Q: The target is a protein-serine/threonine phosphatase from a bilaterian animal, possibly just one domain of it. Its sequence is: MALFRDMVSITEHLYLSSGAAACNKPKLNSRGITCIINATTNLPDPNIPGVEHVRVPVNDVPHSQLSAHFDGVCDKIESVQNQGGRTLVHCVGGISRSSALCLAYLMKHKKMTLEEAHTHVKARRPFIRPNIGFWRQLIEYEKTLYKKNSVTIIESNIGPILSVYEKETQGMMW

The starting binder is an antibody Fv: VH: QVQLVQSGAEVKKPGASVKVSCKASGYTLTVFAIHWVRQAPGQGLEWMGYINFSKGTTKYNEKFRGKATMTSDTSASTAYMELSSLRSDDTAVYYCARIEPLERYTFYWGQGTTVTVSS VL: DIVMTQSPSTLSASVGDRVTITCKASQDIYFILAWYQQKPGKAPKLLISDASRLQSGVPSRFSGSGSGTEFTLTISSLQPDDFATYFCQQFRRYPWTFGQGTKLEIK

The two are predicted to dock like this:
């Protein structure tokens, strides 16, 4: 039950999941997935007829250079959509690496600010939380695309936090 | 990197009070919160509350409201926790800890301060 | 208050064994859970944050999984340095609460 709800639609042509959900071949077929972007160094790319695999070999640590892949991944997702296909982006947990790639795509090809993209993905997968290094890379990417930043570092009762986390840090009990 | 260095062990009689200090070094902590956690002998960990260094605002676990008073001195980079009206069941190791500000699920712990309350 | 319940309370194992420790939350905490190792006389050491995110400098034999109310800590091949007490902690709601601990002992 939980694994099937784990594969969520970000757009009509883009899905986000954990690595475990990305192994569900009946679900991949029913969703019309024709491209899988695997944002891990250690999970396999199973051979599935009619499905292209793209590996983004990045560890979930702040110093990993995920942003080096932003343009290529974003353009690949858009190309798959233009060919009538659908893309699944996953990592191990579907929390950090793959969510960051989805945020980059929404900024580049759906013309969202980083704050808007985060709100959009978080509403669909509440568990997303890119690591701080990926946040810095996304903030820089937004500056490259739009010359402005919609996500900033602010003060809170536990120290500096990202502005998108203000509500959950204050008196909302998280 | 920030280190938290706590004051030394204390032996107190019932009814006394004790003030444990937690000095932060290696970084200016004007916006950090310091959390306090206790561990009674042979027991698990209990979160007591936090204090925001710069603002002095606090949040207490209700279990410890009235028992513990948390304060800070930003000029000394030091947080304090005072325990009043000590009883034998206040005997514990008291830890201060902080969350990494931008990775808030990362606790950095002080070495602990043993408080022993005996007649 | 969110009650965190660990099992087992004590676990005896040999070097090289695969061990699993379970933590159950009384309410949904999503993935907002940490695992700690504590040796006698020492402060707790953070091993895993966000249920599955291995901390820098922690050996890769440690892993975490789970979401919602059920979580596991796994040590794939137990080493002598791993005999300690392990705690889970939730960060979803104040007061933040810990599991009662699992003592991992040499068999």
């Amino acid at each position: 039950m939980a694994l099937f709800r784990d594969m969520v639609s970000i757009t009509e042509h883009l899905y986000l999941s954990s690595g475990a959900a990305a192994c569900n071949k009946p679900k991949l077929n029913s969703r019309g997935i024709t491209c899988i972007i695997n944002a891990t160094t250690n999970l396999p790319d199973p051979n599935i007829p009619g499905v292209e695999h793209v590996r983004v070999p990045v560890n979930d640590v702040p110093h990993s250079q995920l942003s080096a892949h932003f343009d290529g991944v974003c353009d690949k997702i858009e190309s798959v959509q233009n060919q009538g296909g659908r893309t699944l982006v996953h990592c191990v947990g579907g929390i950090s690496r793959s969510s960051a790639l989805c945020l980059a795509y929404l900024m580049k090809h759906k013309k969202m600010t980083l704050e808007e993209a985060h709100t959009h993905v978080k509403a669909r997968r509440p568990f997303i939380r890119p690591n701080i290094g990926f946040w810095r890379q996304l903030i820089e990417y937004e500056k490259t695309l739009y010359k402005k930043n919609s996500v900033t570092i602010i003060e809170s009762n536990i120290g500096p936090i990202l502005s998108v986390y203000e509500k959950e840090t204050q008196g909302m009990m998280w | 990197q920030v280190q938290l260095v706590q004051s030394g062990a204390e032996v107190k009689k019932p009814g006394a009070s004790v003030k444990v200090s937690c000095k932060a070094s290696g970084y200016t902590l004007t916006v950090f919160a310091i959390h306090w956690v206790r561990q009674a002998p042979g027991q698990g960990l209990e979160w007591m509350g936090y204090i925001n260094f710069s603002k002095g605002t606090t949040k207490y676990n209700e279990k410890f409201r009235g028992k513990a008073t948390m304060t800070s001195d930003t000029s000394a980079s030091t947080a304090y926790m005072e325990l009043s009206s000590l009883r034998s069941d206040d005997t514990a190791v008291y830890y201060c800890a902080r969350i990494e500000p931008l990775e808030r699920y990362t606790f950095y712990w002080g070495q602990g301060t043993t408080v022993t309350v005996s007649s | 208050d969110i009650v965190m319940t660990q099992s087992p309370s004590t676990l005896s194992a040999s070097v090289g064994d695969r061990v699993t420790i379970t933590c159950k939350a009384s309410q949904d905490i999503y993935f907002i859970l940490a695992w700690y190792q504590q040796k006698p006389g020492k402060a707790p050491k953070l091993l895993i944050s966000d249920a599955s995110r291995l901390q820098s400098g922690v050996p890769s034999r440690f892993s975490g999984s789970g979401s919602g109310t059920e979580f596991t800590l796994t040590i794939s091949s137990l080493q002598p340095d791993d005999f300690a007490t392990y705690f889970c902690q939730q960060f979803r709601r104040y007061p933040w609460t810990f599991g009662q601990g699992t003592k991992l002992e040499i068999k």

What is the site like?

A: It is mostly loops, with some helix and strand, and mixes hydrophobic and charged side chains. All structures and binding outcomes here are computed predictions, not measurements. Binder residues carry H: or L: for the heavy or light chain, target residues have no prefix, and numbering is sequential along each chain.

Q: Is H:Pro101Phe, in CDR-H3, tolerated without loss of affinity?

A: The starting design cannot be placed reliably on the target, so the proline's contacts are unknown. Predicted affinity falls. The variant's placement is also uncertain, leaving no contacts to explain why.

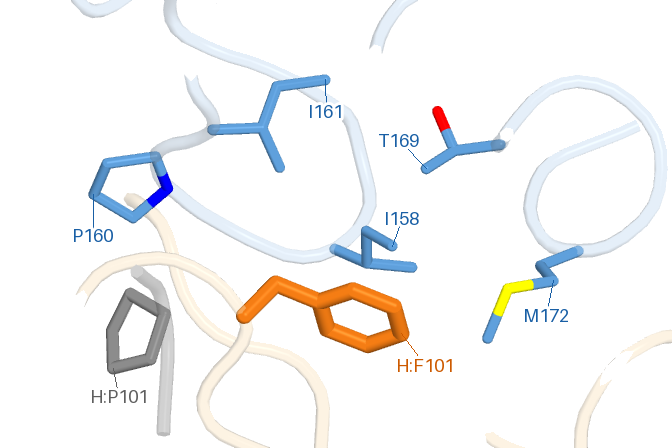
H:Pro101Phe is shown with the old side chain in gray, the new one in orange, and target residues including Ile158, Pro160 and Ile161 in blue. Throughout, dashed lines are the polar contacts of just the one model drawn; the text follows the consensus of the predictions, so the two can differ.

Q: If we introduce H:Leu102Val next door, should we expect improvement?

A: The leucine's partners are likewise unknown. Expect a decline. Valine is shorter and branches nearer the backbone, but without a dependable pose the cause stays open.

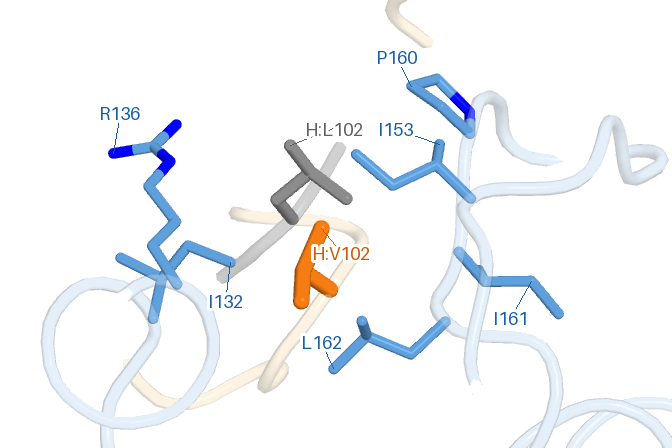
H:Leu102Val is shown with target residues including Ile132, Pro160 and Ile161.

Q: How is binding affected by H:Ala33Lys, in CDR-H1?

A: The alanine has no contacts that can be trusted. The predicted effect is negative. A long, charged side chain replaces a tiny one, but the complex remains too uncertain to interpret.

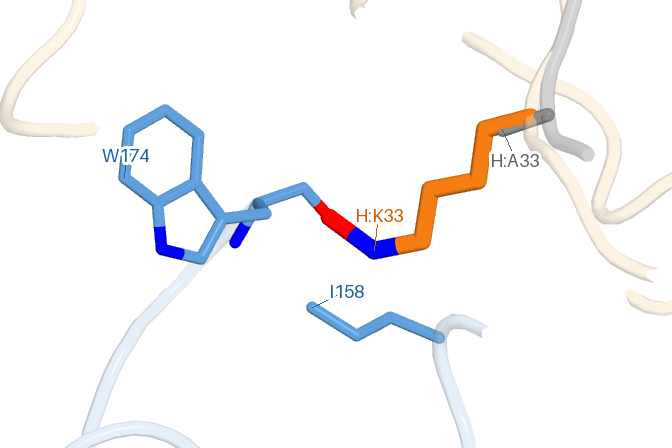
H:Ala33Lys is shown with target Ile158 and Trp174, the old binder overlaid on the new pose.

Q: Where does L:Ser52Tyr, in CDR-L2, stand relative to the best design so far?

A: That is still the starting design, where the serine's surroundings are unresolved. The variant is predicted to be ahead, and the mutation is kept. The binder now has a credible pose, with the tyrosine against Val92, Gly93 and Ile95. Its ring probably offers this hydrophobic patch a surface that serine cannot.

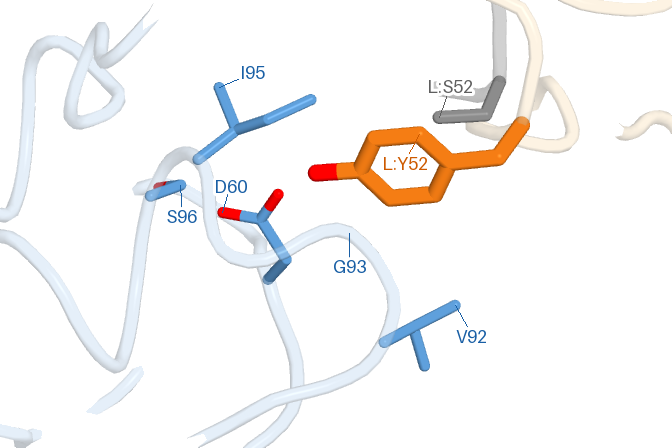
L:Ser52Tyr is shown with target residues including Val92, Gly93 and Ile95.

Q: How does binding shift, if at all, with H:Pro101Phe on this new background?

A: Here the proline rests against Ile158 and Gly159. Predicted binding shifts sharply downward, and the pose becomes unreliable. Phenylalanine loses on both backgrounds, suggesting that the loop needs proline's compactness or its restraint on the backbone.

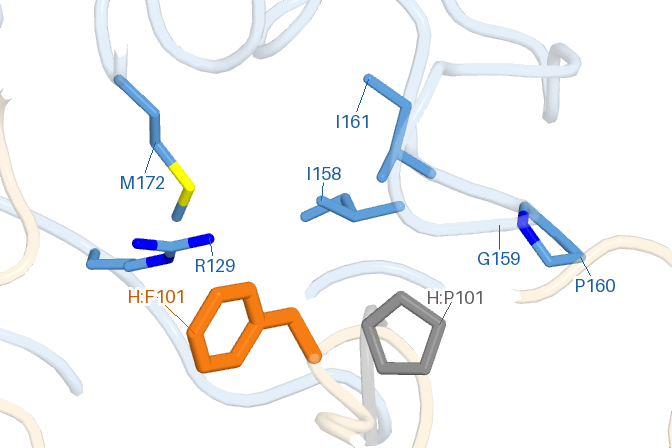
H:Pro101Phe is shown with target residues including Ile158, Gly159 and Ile161.

Q: Is H:Arg104Lys, in CDR-H3, likely to hurt the interaction?

A: The arginine touches Trp174 and Arg129, despite sharing the latter's charge. Yes, the mutation is predicted to hurt badly, and no trustworthy pose remains. Since lysine is also positive, arginine's reach or flat guanidinium group may be what matters.

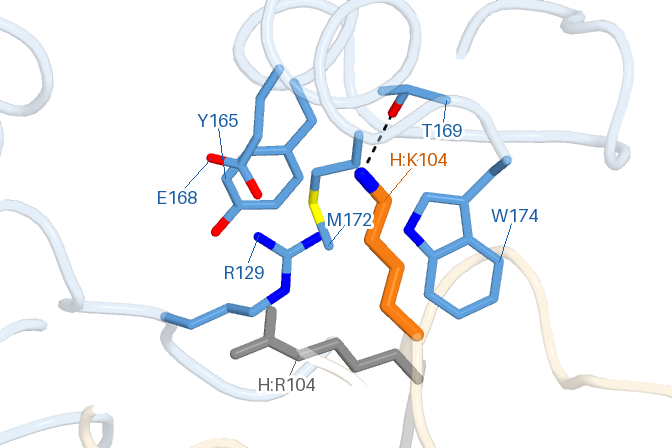
H:Arg104Lys is shown with target residues including Arg129, Glu168 and Trp174.

Q: Is L:Phe91Tyr, in CDR-L3, tolerated without loss of affinity?

A: The phenylalanine only grazes Trp174. No, modelled affinity drops, and the binder's placement becomes uncertain. That faint contact does not explain why an added hydroxyl is costly.

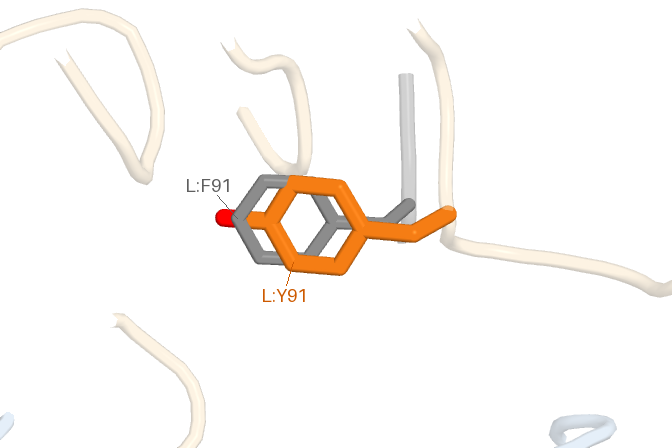
L:Phe91Tyr is shown with no target residue near enough to draw.

Q: If we introduce L:Arg53Tyr, in CDR-L2, should we expect improvement?

A: The arginine forms a salt bridge with Asp60 and a hydrogen bond to the backbone of Arg129. Yes, a large improvement is expected, and this mutation joins L:Ser52Tyr in the best design so far.

The new tyrosine makes no consistent contact with the target. Instead the pose shifts: H:Arg104 takes over the bridge to Asp60 and meets Asn131, while H:Pro101 reaches Ile161. Some heavy-chain contacts with Ile158 and Ile132 are lost. Removing one arginine may free Asp60 for a better-placed one.

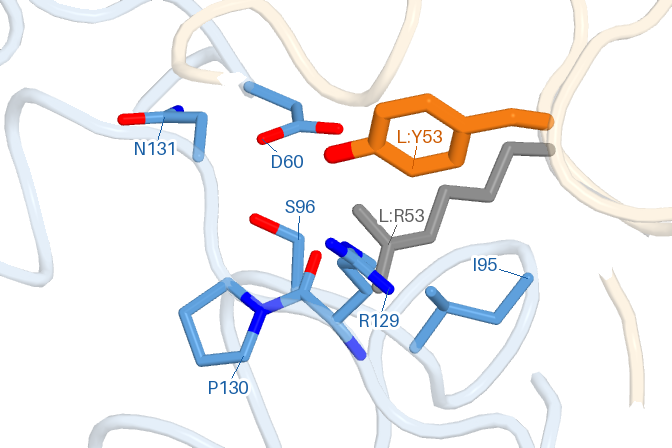
L:Arg53Tyr is shown with target residues including Asp60, Arg129 and Asn131, the old binder overlaid on the new pose.

Q: How is binding affected by L:Tyr52Asp?

A: In the current pose, this tyrosine lies against Phe127. The predicted effect is strongly negative. Aspartate hardly reaches Phe127, and H:Arg104 loses its bonds to Asp60 and the Arg129 backbone, ending up near Arg129's positive charge. The aromatic contact seems to support the neighbouring polar network.

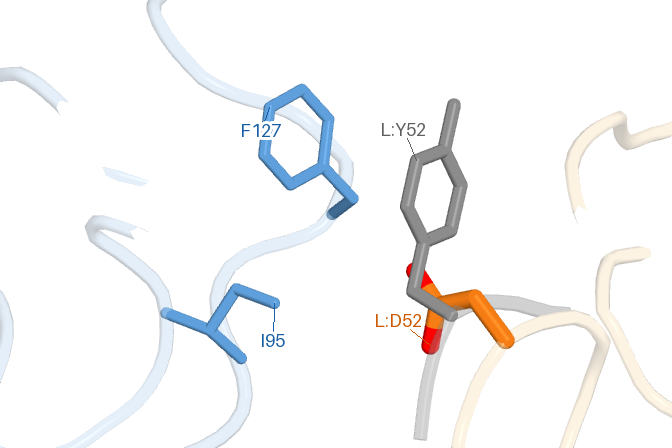
L:Tyr52Asp is shown with target Ile95 and Phe127.

Q: Where does H:Tyr105Val, in CDR-H3, stand against the best design so far?

A: The tyrosine touches Arg129 and Glu168 and hydrogen-bonds to the latter. The variant falls behind in predicted binding. Valine meets Met172 in a shifted pose, where the heavy chain gains contacts with Met172 and Trp174 but loses others from Gly159 to Ile161. Valine probably lacks the reach to maintain the earlier arrangement.

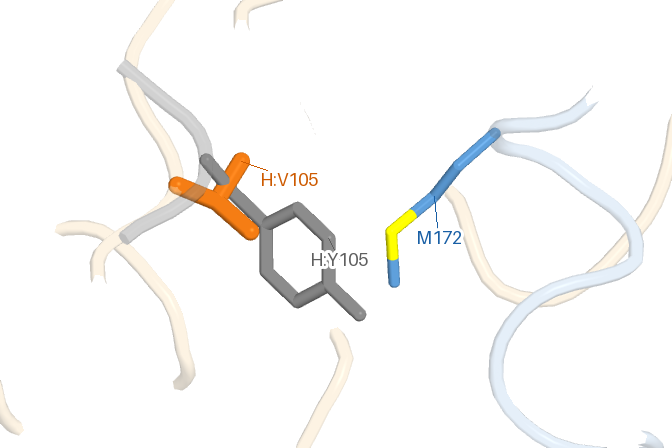
H:Tyr105Val is shown with target Met172, the old binder overlaid on the new pose.

Q: How does binding shift, if at all, with H:Lys59Leu, in CDR-H2?

A: The lysine just brushes Trp174. Predicted binding stays about the same, and the mutation is not kept. Leucine's contact is equally faint, which suggests a peripheral position. H:Phe32 leaves Gly159 and Pro160 at no evident cost.

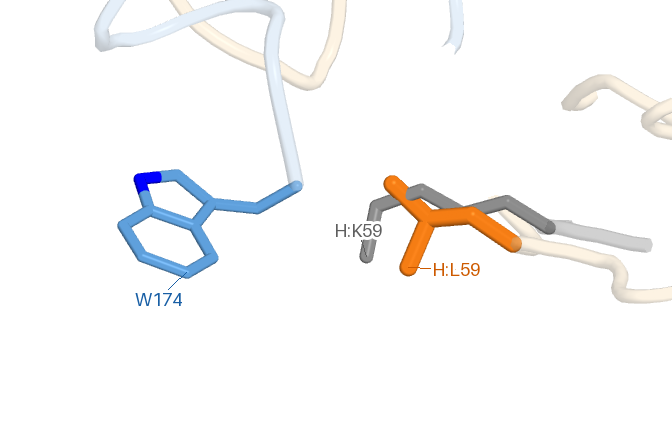
H:Lys59Leu is shown with target Trp174.

Q: Is H:Arg104Lys likely to hurt now that L:Tyr53 is present?

A: The arginine now pairs with Asp60, hydrogen-bonds to Ser96 and the Arg129 backbone, and lies against Arg129 and Asn131. Yes, a large loss is predicted again. Lysine keeps the contacts with Arg129 and Asn131 but loses the bonds to Asp60 and Ser96. Its single amino group probably cannot serve as many partners as a guanidinium. In neither pose does positive charge alone appear sufficient.

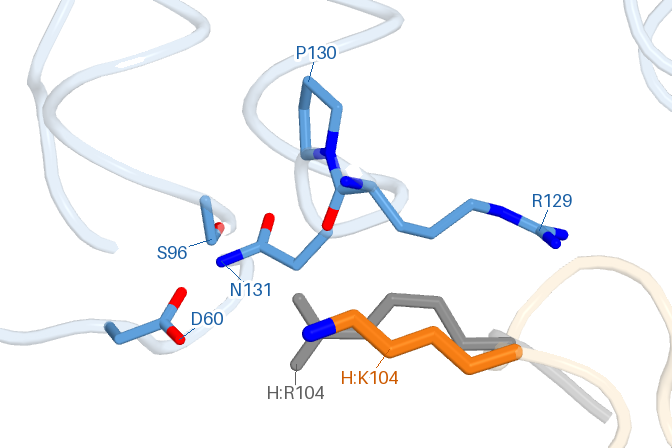
H:Arg104Lys is shown with target residues including Asp60, Ser96 and Arg129.

Q: Is L:Tyr52Pro tolerated without loss of affinity?

A: The tyrosine's partner is still Phe127. No, predicted affinity is reduced. Proline only skims Phe127, and L:Asp50 no longer presses against Arg129. Serine, aspartate and proline all trail tyrosine here, pointing to a need for a large side chain, probably an aromatic one.

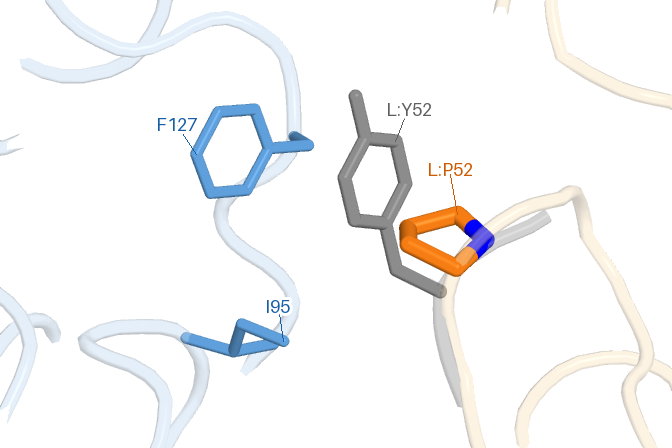
L:Tyr52Pro is shown with target Ile95 and Phe127.

Q: If we introduce L:Ile32Trp, in CDR-L1, should we expect improvement?

A: The isoleucine sits against Glu168 and Met172. Yes, improvement is expected, and the mutation is kept. Tryptophan retains both partners and extends to Thr169 and Gly171. The pose shifts, with L:Tyr30 hydrogen-bonding to Glu168, and L:Arg92 to the backbones of Gly171 and Met173. The broader ring and new bonds apparently outweigh the losses, which include the bond from H:Tyr105 to Glu168.

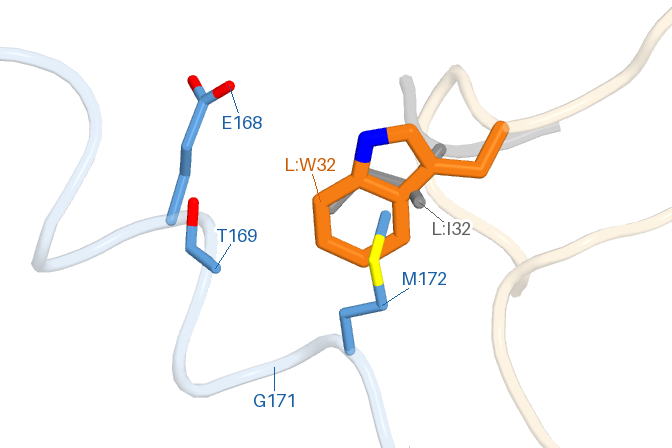
L:Ile32Trp is shown with target Glu168, Thr169, Gly171 and Met172.

Q: Which design is best overall?

A: The one combining L:Ser52Tyr, L:Arg53Tyr and L:Ile32Trp. It is predicted to bind far better than the start, with a confidently modelled interface. Its sequence is: VH: QVQLVQSGAEVKKPGASVKVSCKASGYTLTVFAIHWVRQAPGQGLEWMGYINFSKGTTKYNEKFRGKATMTSDTSASTAYMELSSLRSDDTAVYYCARIEPLERYTFYWGQGTTVTVSS VL: DIVMTQSPSTLSASVGDRVTITCKASQDIYFWLAWYQQKPGKAPKLLISDAYYLQSGVPSRFSGSGSGTEFTLTISSLQPDDFATYFCQQFRRYPWTFGQGTKLEIK

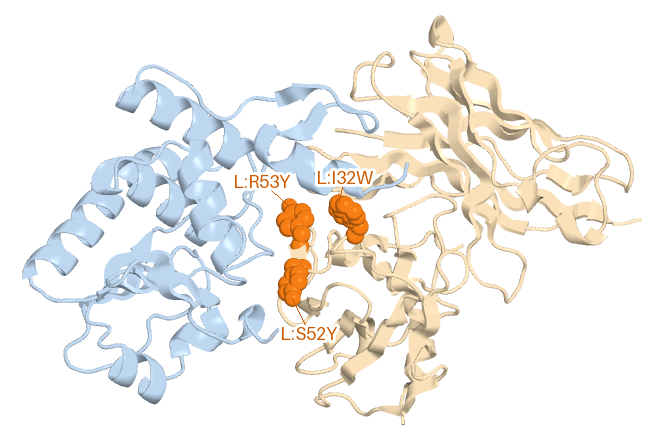
The whole final complex is shown with the target in pale blue, the binder in pale orange, and side chains that differ from the start as orange spheres.

Q: What does this target want from a binder?

A: The predictions favor hydrophobic and aromatic contacts around a specific polar network. That network calls for arginine at H:104, linking Asp60, Ser96 and the Arg129 backbone, while L:Asp50 pairs with Arg129's charge.

In CDR-H3, they favor a compact proline at H:101 against Ile158 and Ile161, leucine at H:102 against Ile132, Pro160 and Ile161, and tyrosine at H:105 beside Met172. In the light chain, they favor large rings: L:Tyr52 on Ile95 and Phe127, and L:Trp32 along the stretch from Glu168 to Met172. CDR-L3 holds the end of the target chain through backbone hydrogen bonds, with L:Phe91, L:Tyr94 and L:Trp96 around Trp174, though only the first of these is varied here.

The predictions argue against lysine at H:33 or H:104, phenylalanine at H:101, valine at H:102 or H:105, small residues at L:52, and an added hydroxyl at L:91. They also prefer tyrosine to arginine at L:53, where giving up a salt bridge appears to allow a better pose.